# Fitting a minibinder to a Helicobacter repeat protein

We begin with an 89-residue helical minibinder resting against its target, a tetratricopeptide repeat protein from Helicobacter.

The target sequence: MLVVLKKRVWQVVLLLAMALGVCYANSQAEEYYKMAKSYDENKDYSKALQYYQKAAEMGSANAYTDLGLMYAKGEGVAKDYSKALQYYQKAAEMGSADAYNKLGLMYDMGEGVEQDYS

The starting binder: LEEELRRLKRKIKKLRKKMEKNDLFNRFFYRMRYGPGGDFAKALAVVASSSSSSSSSAVEDAKEYQSLMKRFVKLQIAKEKAEKAREAQ

Folding the sequences together gives this model.
């Protein structure tokens, strides 16, 4: 009985530690995303790309969306609608509403996807 | 699934062509395509703030366009995942 209770307490501690780790990751993701946005606005696309990638690795769906946008526009990278589509798909899977808008527009206008005749 | 995707694509294209007849949507599509995250609300606000006599109808068209696109994208992603799973076997 008491041993089972101590296991439950330890499991709660581990869950709390995991929750704190998720909070730190989300905070770091937002900081990297803001840095990337700042570099993007200053046209430092090399650093913007680096920090968008870091934010995406930390779980930022918006970073994936803006990575796709960089490839769609050819900012700091060669224009590549196929990569843009891949990044937008990842962001959409993570729940980004903006990624759904970007993807939908790409499919509607036929950018980086095969279109039907009609 | 393929039939539903084709039907949605036709509905989206028809609605987009209707919207393109209104010059307000030029900035709307630009912001949706090239705007940063969260820009749909700003793009919609531009359409909504127009003094045009059909601005209420334009807002509804923009909302429907987004809804149809979201539905199409969800189905397309599901189709591609199914295809990749089949190919991996």
């Amino acid at each position: 009985m008491l041993v089972v209770l101590k296991k439950r307490v330890w499991q709660v501690v581990l869950l709390l530690a995991m929750a704190l780790g998720v909070c730190y990751a989300n905070s770091q993701a937002e900081e990297y995303y803001k840095m990337a946005k700042s570099y993007d606005e200053n046209k430092d696309y090399s650093k913007a790309l680096q920090y968008y990638q870091k934010a995406a690795e930390m779980g930022s769906a918006n970073a994936y969306t803006d990575l796709g946008l960089m490839y769609a526009k050819g900012e700091g990278v060669a224009k590549d609608y196929s990569k843009a589509l891949q990044y937008y798909q990842k962001a959409a899977e993570m729940g980004s509403a903006d990624a759904y808008n970007k993807l939908g527009l790409m499919y509607d206008m036929g950018e980086g996807v095969e279109q039907d005749y009609s | 699934l393929e039939e539903e995707l084709r039907r949605l694509k036709r509905k989206i294209k028809k609605l987009r062509k209707k919207m393109e007849k209104n010059d307000l949507f030029n900035r709307f599509f630009y912001r949706m395509r090239y705007g940063p995250g969260g820009d749909f609300a700003k793009a919609l606000a531009v359409v909504a703030s127009s003094s045009s006599s059909s601005s209420s109808s334009a807002v509804e068209d923009a909302k429907e366009y987004q809804s149809l696109m979201k539905r199409f994208v969800k189905l397309q992603i599901a189709k591609e995942k199914a295809e990749k799973a089949r190919e991996a076997q």

The binder's helix 4 lies along target residues Y100 to D108. Helix 1 also reaches target D108, while helix 2 and the following loop meet target K73, N101, K102 and E111. All structures and binding outcomes here are computed, not measured.

Each mutant is built on the best design so far, the incumbent, and its substitutions carry forward only if it takes over.

## 1. R33Q+V73L

Binder R33, in helix 2, forms a salt bridge with target E111, and V73, in helix 4, nestles against target Y100, L103 and Y107. Versus the incumbent, this mutant is predicted to bind far worse. No reliable binding arrangement emerges. Lost charge pairing or crowding by leucine could be responsible.

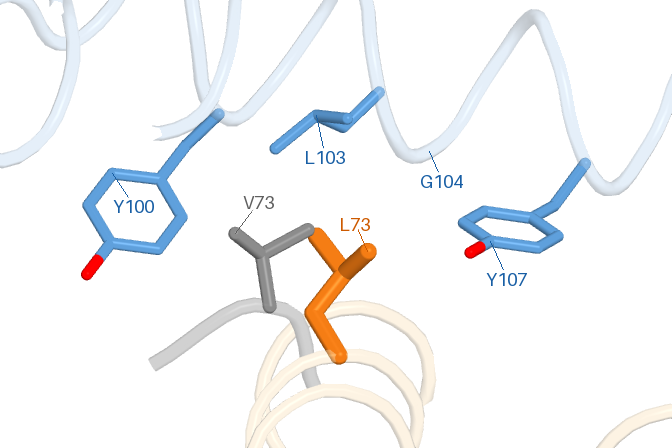
V73L beside target Y100, L103 and Y107, with the old side chain gray, the new one orange and target residues blue. Only one of the repeated predictions is pictured each time, with dashes for its possible hydrogen bonds; the text counts only contacts that most of the models share.

## 2. Y34N+D39S

Binder Y34 leans on target K73, while D39, in helix 3, grazes target D98. The computed verdict on binding is steady, so the incumbent stays. N34 only brushes target L69 and K73, but S39 hydrogen-bonds to target D98 and K102. The loss and gain may cancel.

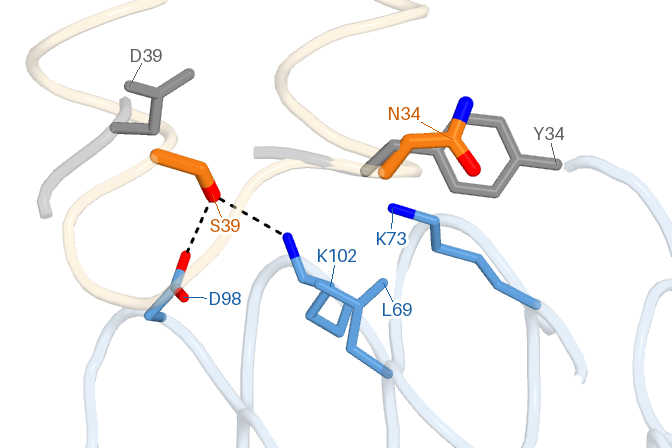
Y34N+D39S with target L69, K73, D98 and K102.

## 3. K9L+M69I

In helix 1, K9 skims target Y107 and the loop at E114 to D116. In helix 4, M69 covers target G104 and L105. The change is predicted to help binding, and both substitutions carry forward.

L9 now packs against target Y107 and Y117, and binder E2, L5 and R6 also settle on Y117. I69 retains target G104. Leucine plausibly suits these aromatic rings better than charged lysine, though we cannot separate the two substitutions.

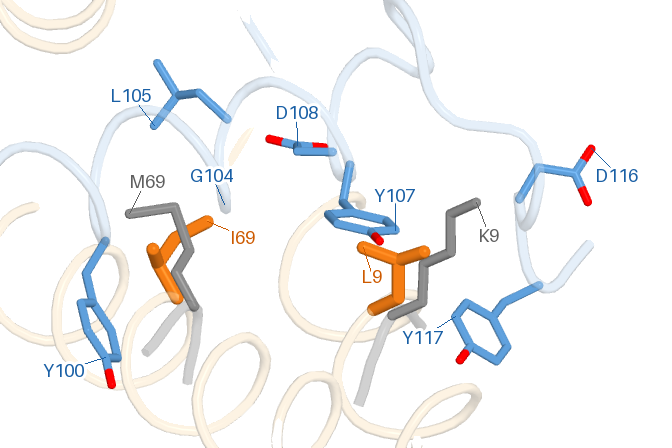
K9L+M69I with target G104, L105, Y107 and Y117.

## 4. P36K+D39S

The binder's loop residue P36 hardly reaches target K37 and D98, and binder D39 grazes that same aspartate. This mutant should bind more tightly than the incumbent, and it takes over with both substitutions.

K36 makes salt bridges with target D40 and E75 and lies against target D66 and L69. S39 again bonds to target D98 and K102. Lysine seems well matched to this acidic patch, although serine may contribute too.

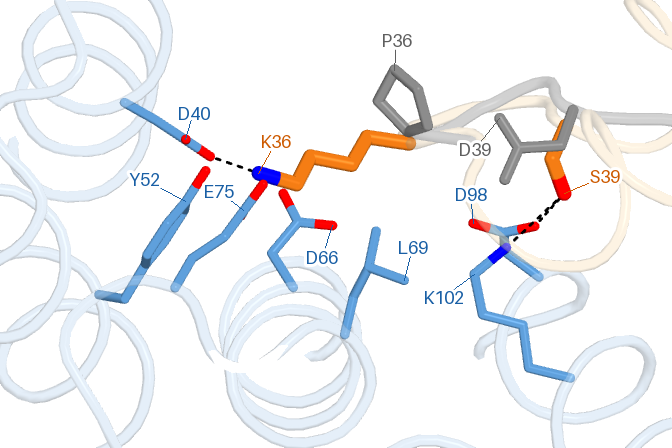
P36K+D39S with target D40, D66, E75, D98 and K102.

## 5. L5F+E80P

Binder L5 rests on target Y117, and E80, in helix 4, hydrogen-bonds to target Q89. When we examine binding, the predicted result is a loss relative to the incumbent. F5 still meets target Y117, but P80 has no lasting partner, and binder L9 leaves target Y107. Proline may disturb the helix, or phenylalanine may displace its neighbours.

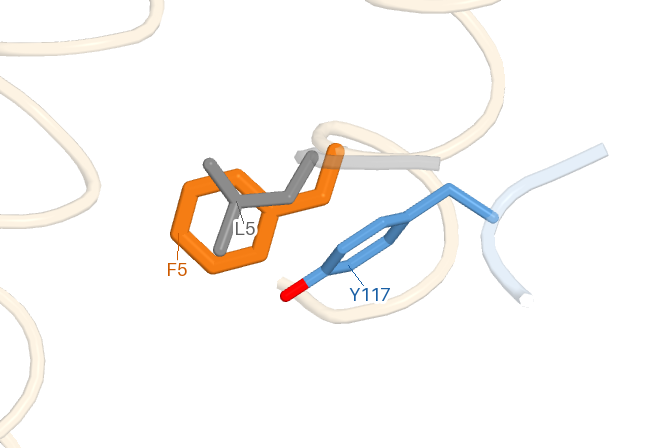
L5F beside target Y117.

## 6. Y65M+Q66G

In helix 4, Y65 hydrogen-bonds to target D108, and Q66 to target N101. So, mutant versus incumbent: the mutant is expected to bind far more weakly. It finds no convincing placement. Neither replacement can reproduce those side-chain bonds, and glycine may also loosen the helix.

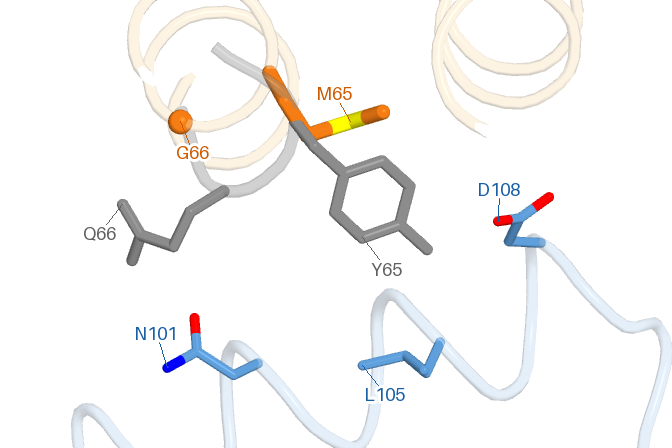
Y65M+Q66G laid onto the earlier pose, with target N101, L105 and D108.

## 7. K13I+R16K

Binder K13 and R16 both press on target D108 from helix 1, with R16 forming a salt bridge. Against the incumbent, modelled binding is far worse. K16 keeps the bridge, but I13 makes no stable contact and binder I12 also loses target D108. Preserving one charge pair is apparently not enough.

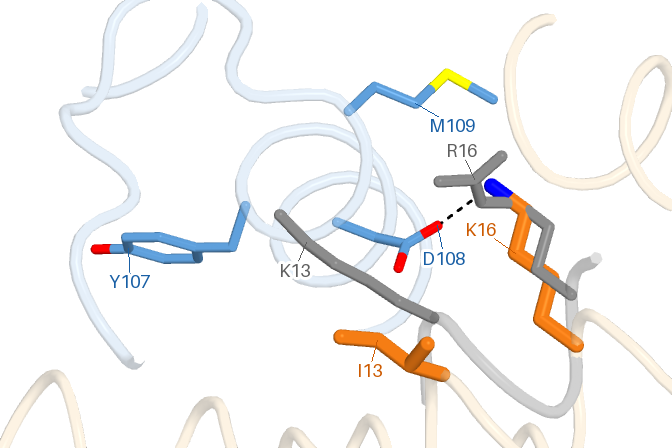
K13I+R16K with target Y107, D108 and M109.

## 8. R6H+I77H

Binder R6 lies against target Y117, and I77, in helix 4, against target Y100. Our predicted verdict is that binding worsens. H6 stays on target Y117, but H77 disengages, and binder L9 and Q76 lose contacts with target Y107. The more polar histidine may be a poor substitute for isoleucine's hydrophobic surface.

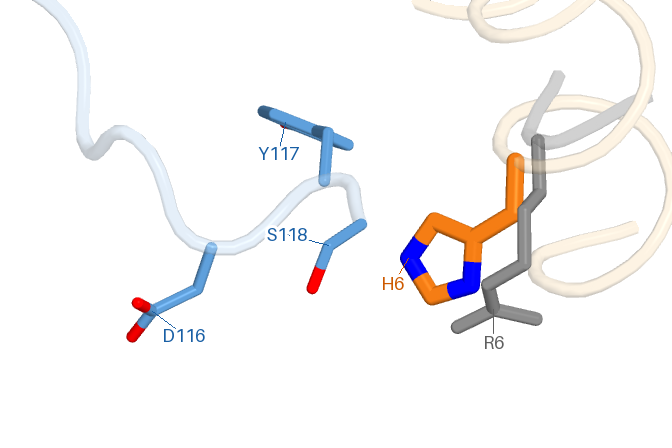
R6H with target D116, Y117 and S118.

## 9. E2Y+G35Q

Binder E2 touches target Y117, and G35 makes a backbone hydrogen bond to target K102. The change is computed to be neutral for binding, and the incumbent stays. Y2 keeps target Y117 and bonds to the backbone of target D116, while other contacts come and go. Q35 preserves the backbone bond, which probably explains why it is tolerated.

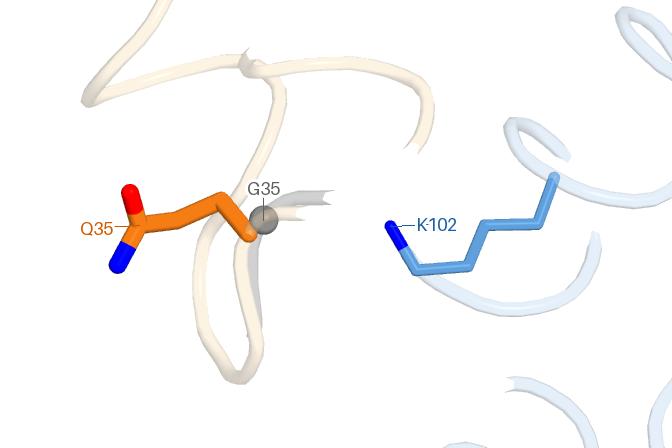
G35Q beside target K102.

## 10. G35Y+V73S

Binder G35 holds target K102 through its backbone, while V73 sits against target Y100 and L103. This mutant should bind far less tightly than the incumbent. Its position on the target is uncertain. Serine may leave a hydrophobic patch uncovered, or tyrosine may overcrowd the loop.

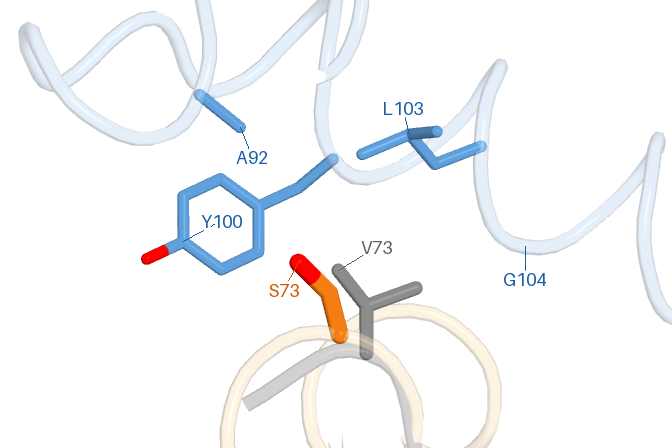
V73S laid onto the earlier pose, with target A92, Y100, L103 and G104.

## 11. R6V+R16S

Along helix 1, R6 contacts target Y117 and R16 pairs with target D108. Turning to binding, we find a large predicted loss relative to the incumbent. Neither replacement holds a contact, the binder shifts, and its E2, L5 and L9 lose tyrosine contacts. The long arginines probably help keep this helix in register.

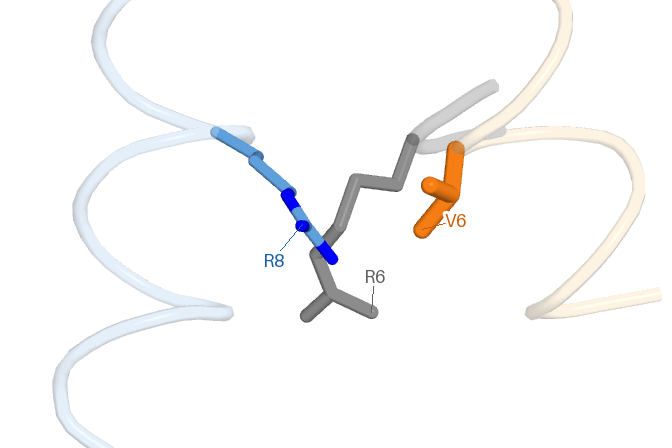
R6V with target R8, the old binder laid onto the new pose.

## 12. G37E+I69L

Binder G37, in the loop, scarcely meets target D98, and I69 rests on target N101 and G104. So, set against the incumbent, the mutant is predicted to bind tighter. Both substitutions carry forward.

E37 forms a salt bridge with target K37 and a hydrogen bond with target N62. Binder L69 keeps isoleucine's partners. Binder G38 gains a backbone bond to target D98, though K36 gives up target D66 and E75. The new charge pair is a plausible cause, but leucine's fit may matter too.

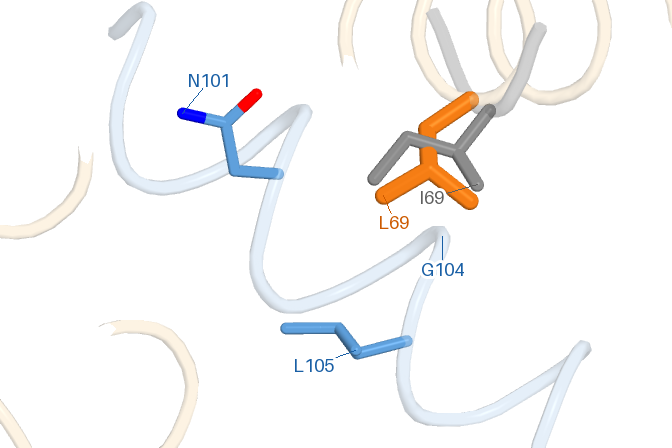
I69L with target N101, G104 and L105.

## 13. E2S+Q66L

Binder E2 now bonds to target Q115 and touches target Y117, while Q66 bonds to target N101. Compared with the incumbent, the mutant is modelled as binding far worse. S2 comes free, L66 only grazes target N101, and binder M32 and L69 lose that asparagine too. Glutamine's amide may organize this cluster in a way leucine cannot.

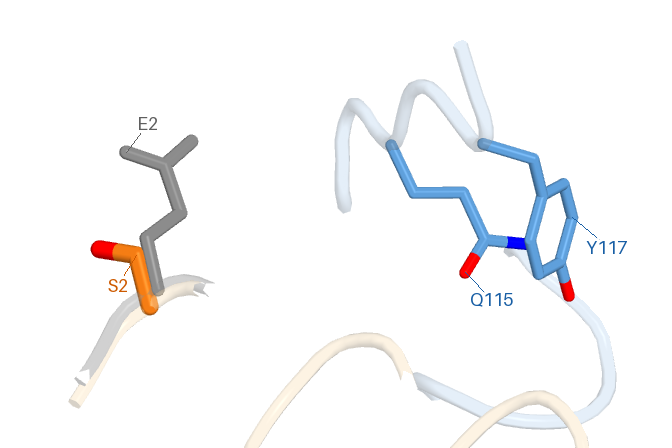
E2S with target Q115 and Y117.

## 14. R33Y+Y65K

Binder R33 engages target K102, M109 and E111, while Y65 covers target L105 and bonds to target D108. The computed verdict is that binding worsens greatly. No dependable complex appears. Tyrosine cannot replace the salt bridge, and lysine lacks an aromatic face, so either could be the cause.

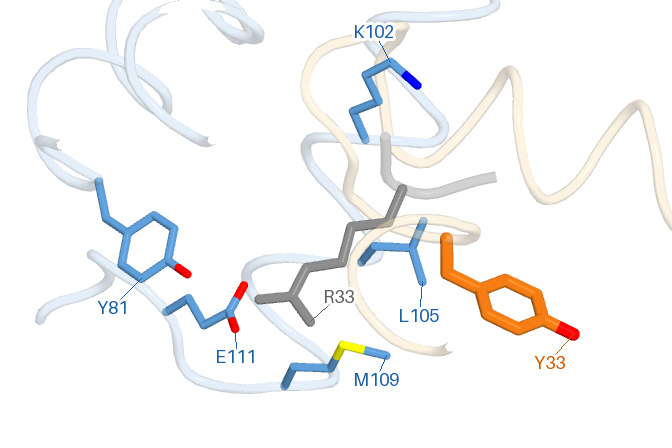
R33Y laid onto the earlier pose, with target K102, M109 and E111.

## 15. E2V+E37F

Binder E2 meets target Q115 and Y117, and E37 links to target K37 and N62. The change is expected to be neutral for binding, so we keep the incumbent. V2 retains target Y117, while F37 merely skims target Y33, K37, D66 and D98. The contacts do not readily explain why losing those polar bonds costs so little.

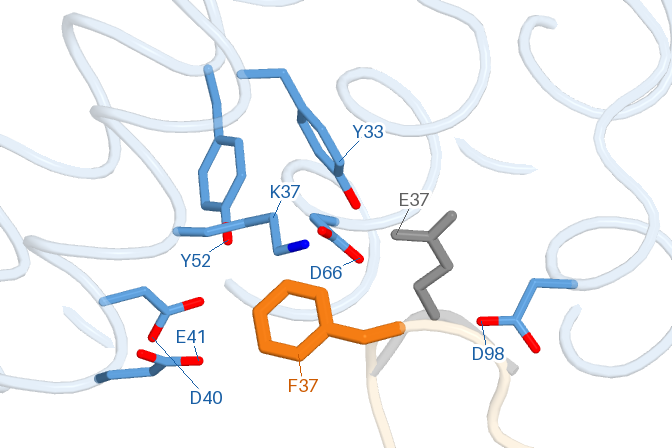
E37F with target Y33, K37, D66 and D98.

## 16. L5W+F40M

Binder L5 sits on target Y117, while F40, in helix 3, brushes target D98 and N101. This mutant should bind much less tightly than the incumbent. M40 gains contacts with target A97, D98 and N101, but W5 and R6 lose target Y117, and L9 loses target Y107. Bulky tryptophan may unseat helix 1.

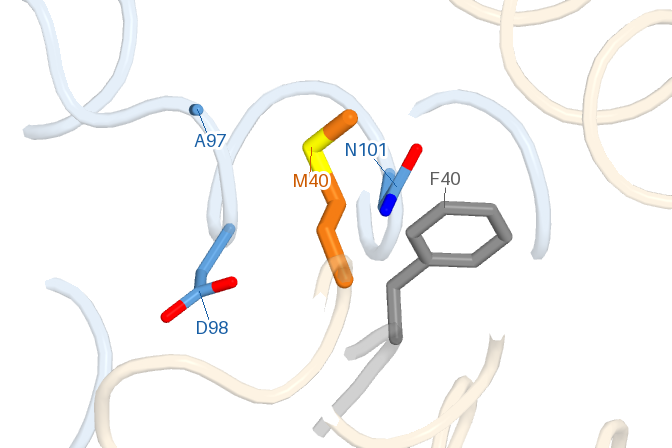
F40M with target A97, D98 and N101.

## What this target wants

The best design is mutant 12, which carries K9L+P36K+G37E+D39S+M69L and is predicted to bind far better than the start, with a confidently modelled interface.

Its sequence: LEEELRRLLRKIKKLRKKMEKNDLFNRFFYRMRYGKEGSFAKALAVVASSSSSSSSSAVEDAKEYQSLLKRFVKLQIAKEKAEKAREAQ

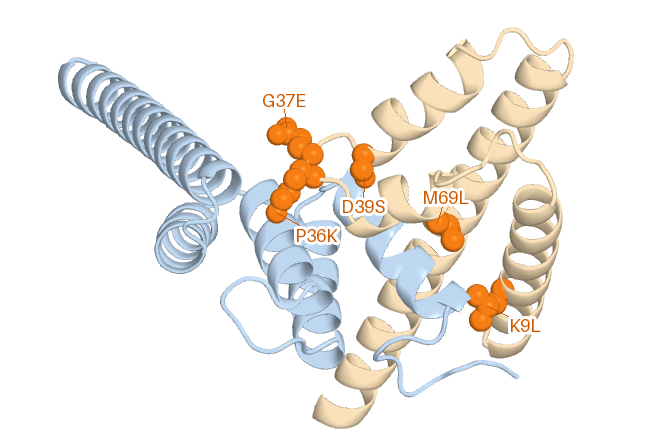
The final complex, with the target pale blue, the binder pale orange and side chains that differ from the start as orange spheres.

Because substitutions come in pairs, our lessons about single positions are inferences. On helix 1, the predictions favor leucines at 5 and 9 against the patch formed by target Y107 and Y117. They also favor long, positive side chains: R6 beside target Y117, and K13 and R16 around target D108.

On helix 4, they favor hydrogen bonds from Y65 and Q66 to target D108 and N101, an aliphatic residue at 69 over target G104, and compact valine at 73 against target Y100 and L103.

Between those helices, they favor complementary charges, with binder R33 facing target E111 and K36 facing target D40, plus a small hydrogen-bonding serine at 39. Glutamate at binder position 37 suits target K37 but appears replaceable.

What should we avoid? The predictions disfavor mutants with aromatic bulk at binder position 5, shortened arginines on helix 1, a larger or polar residue at 73, histidine at 77, proline at 80, or the polar anchors at 33, 65 and 66 replaced. A new contact in one place seems to help little when established packing elsewhere comes apart.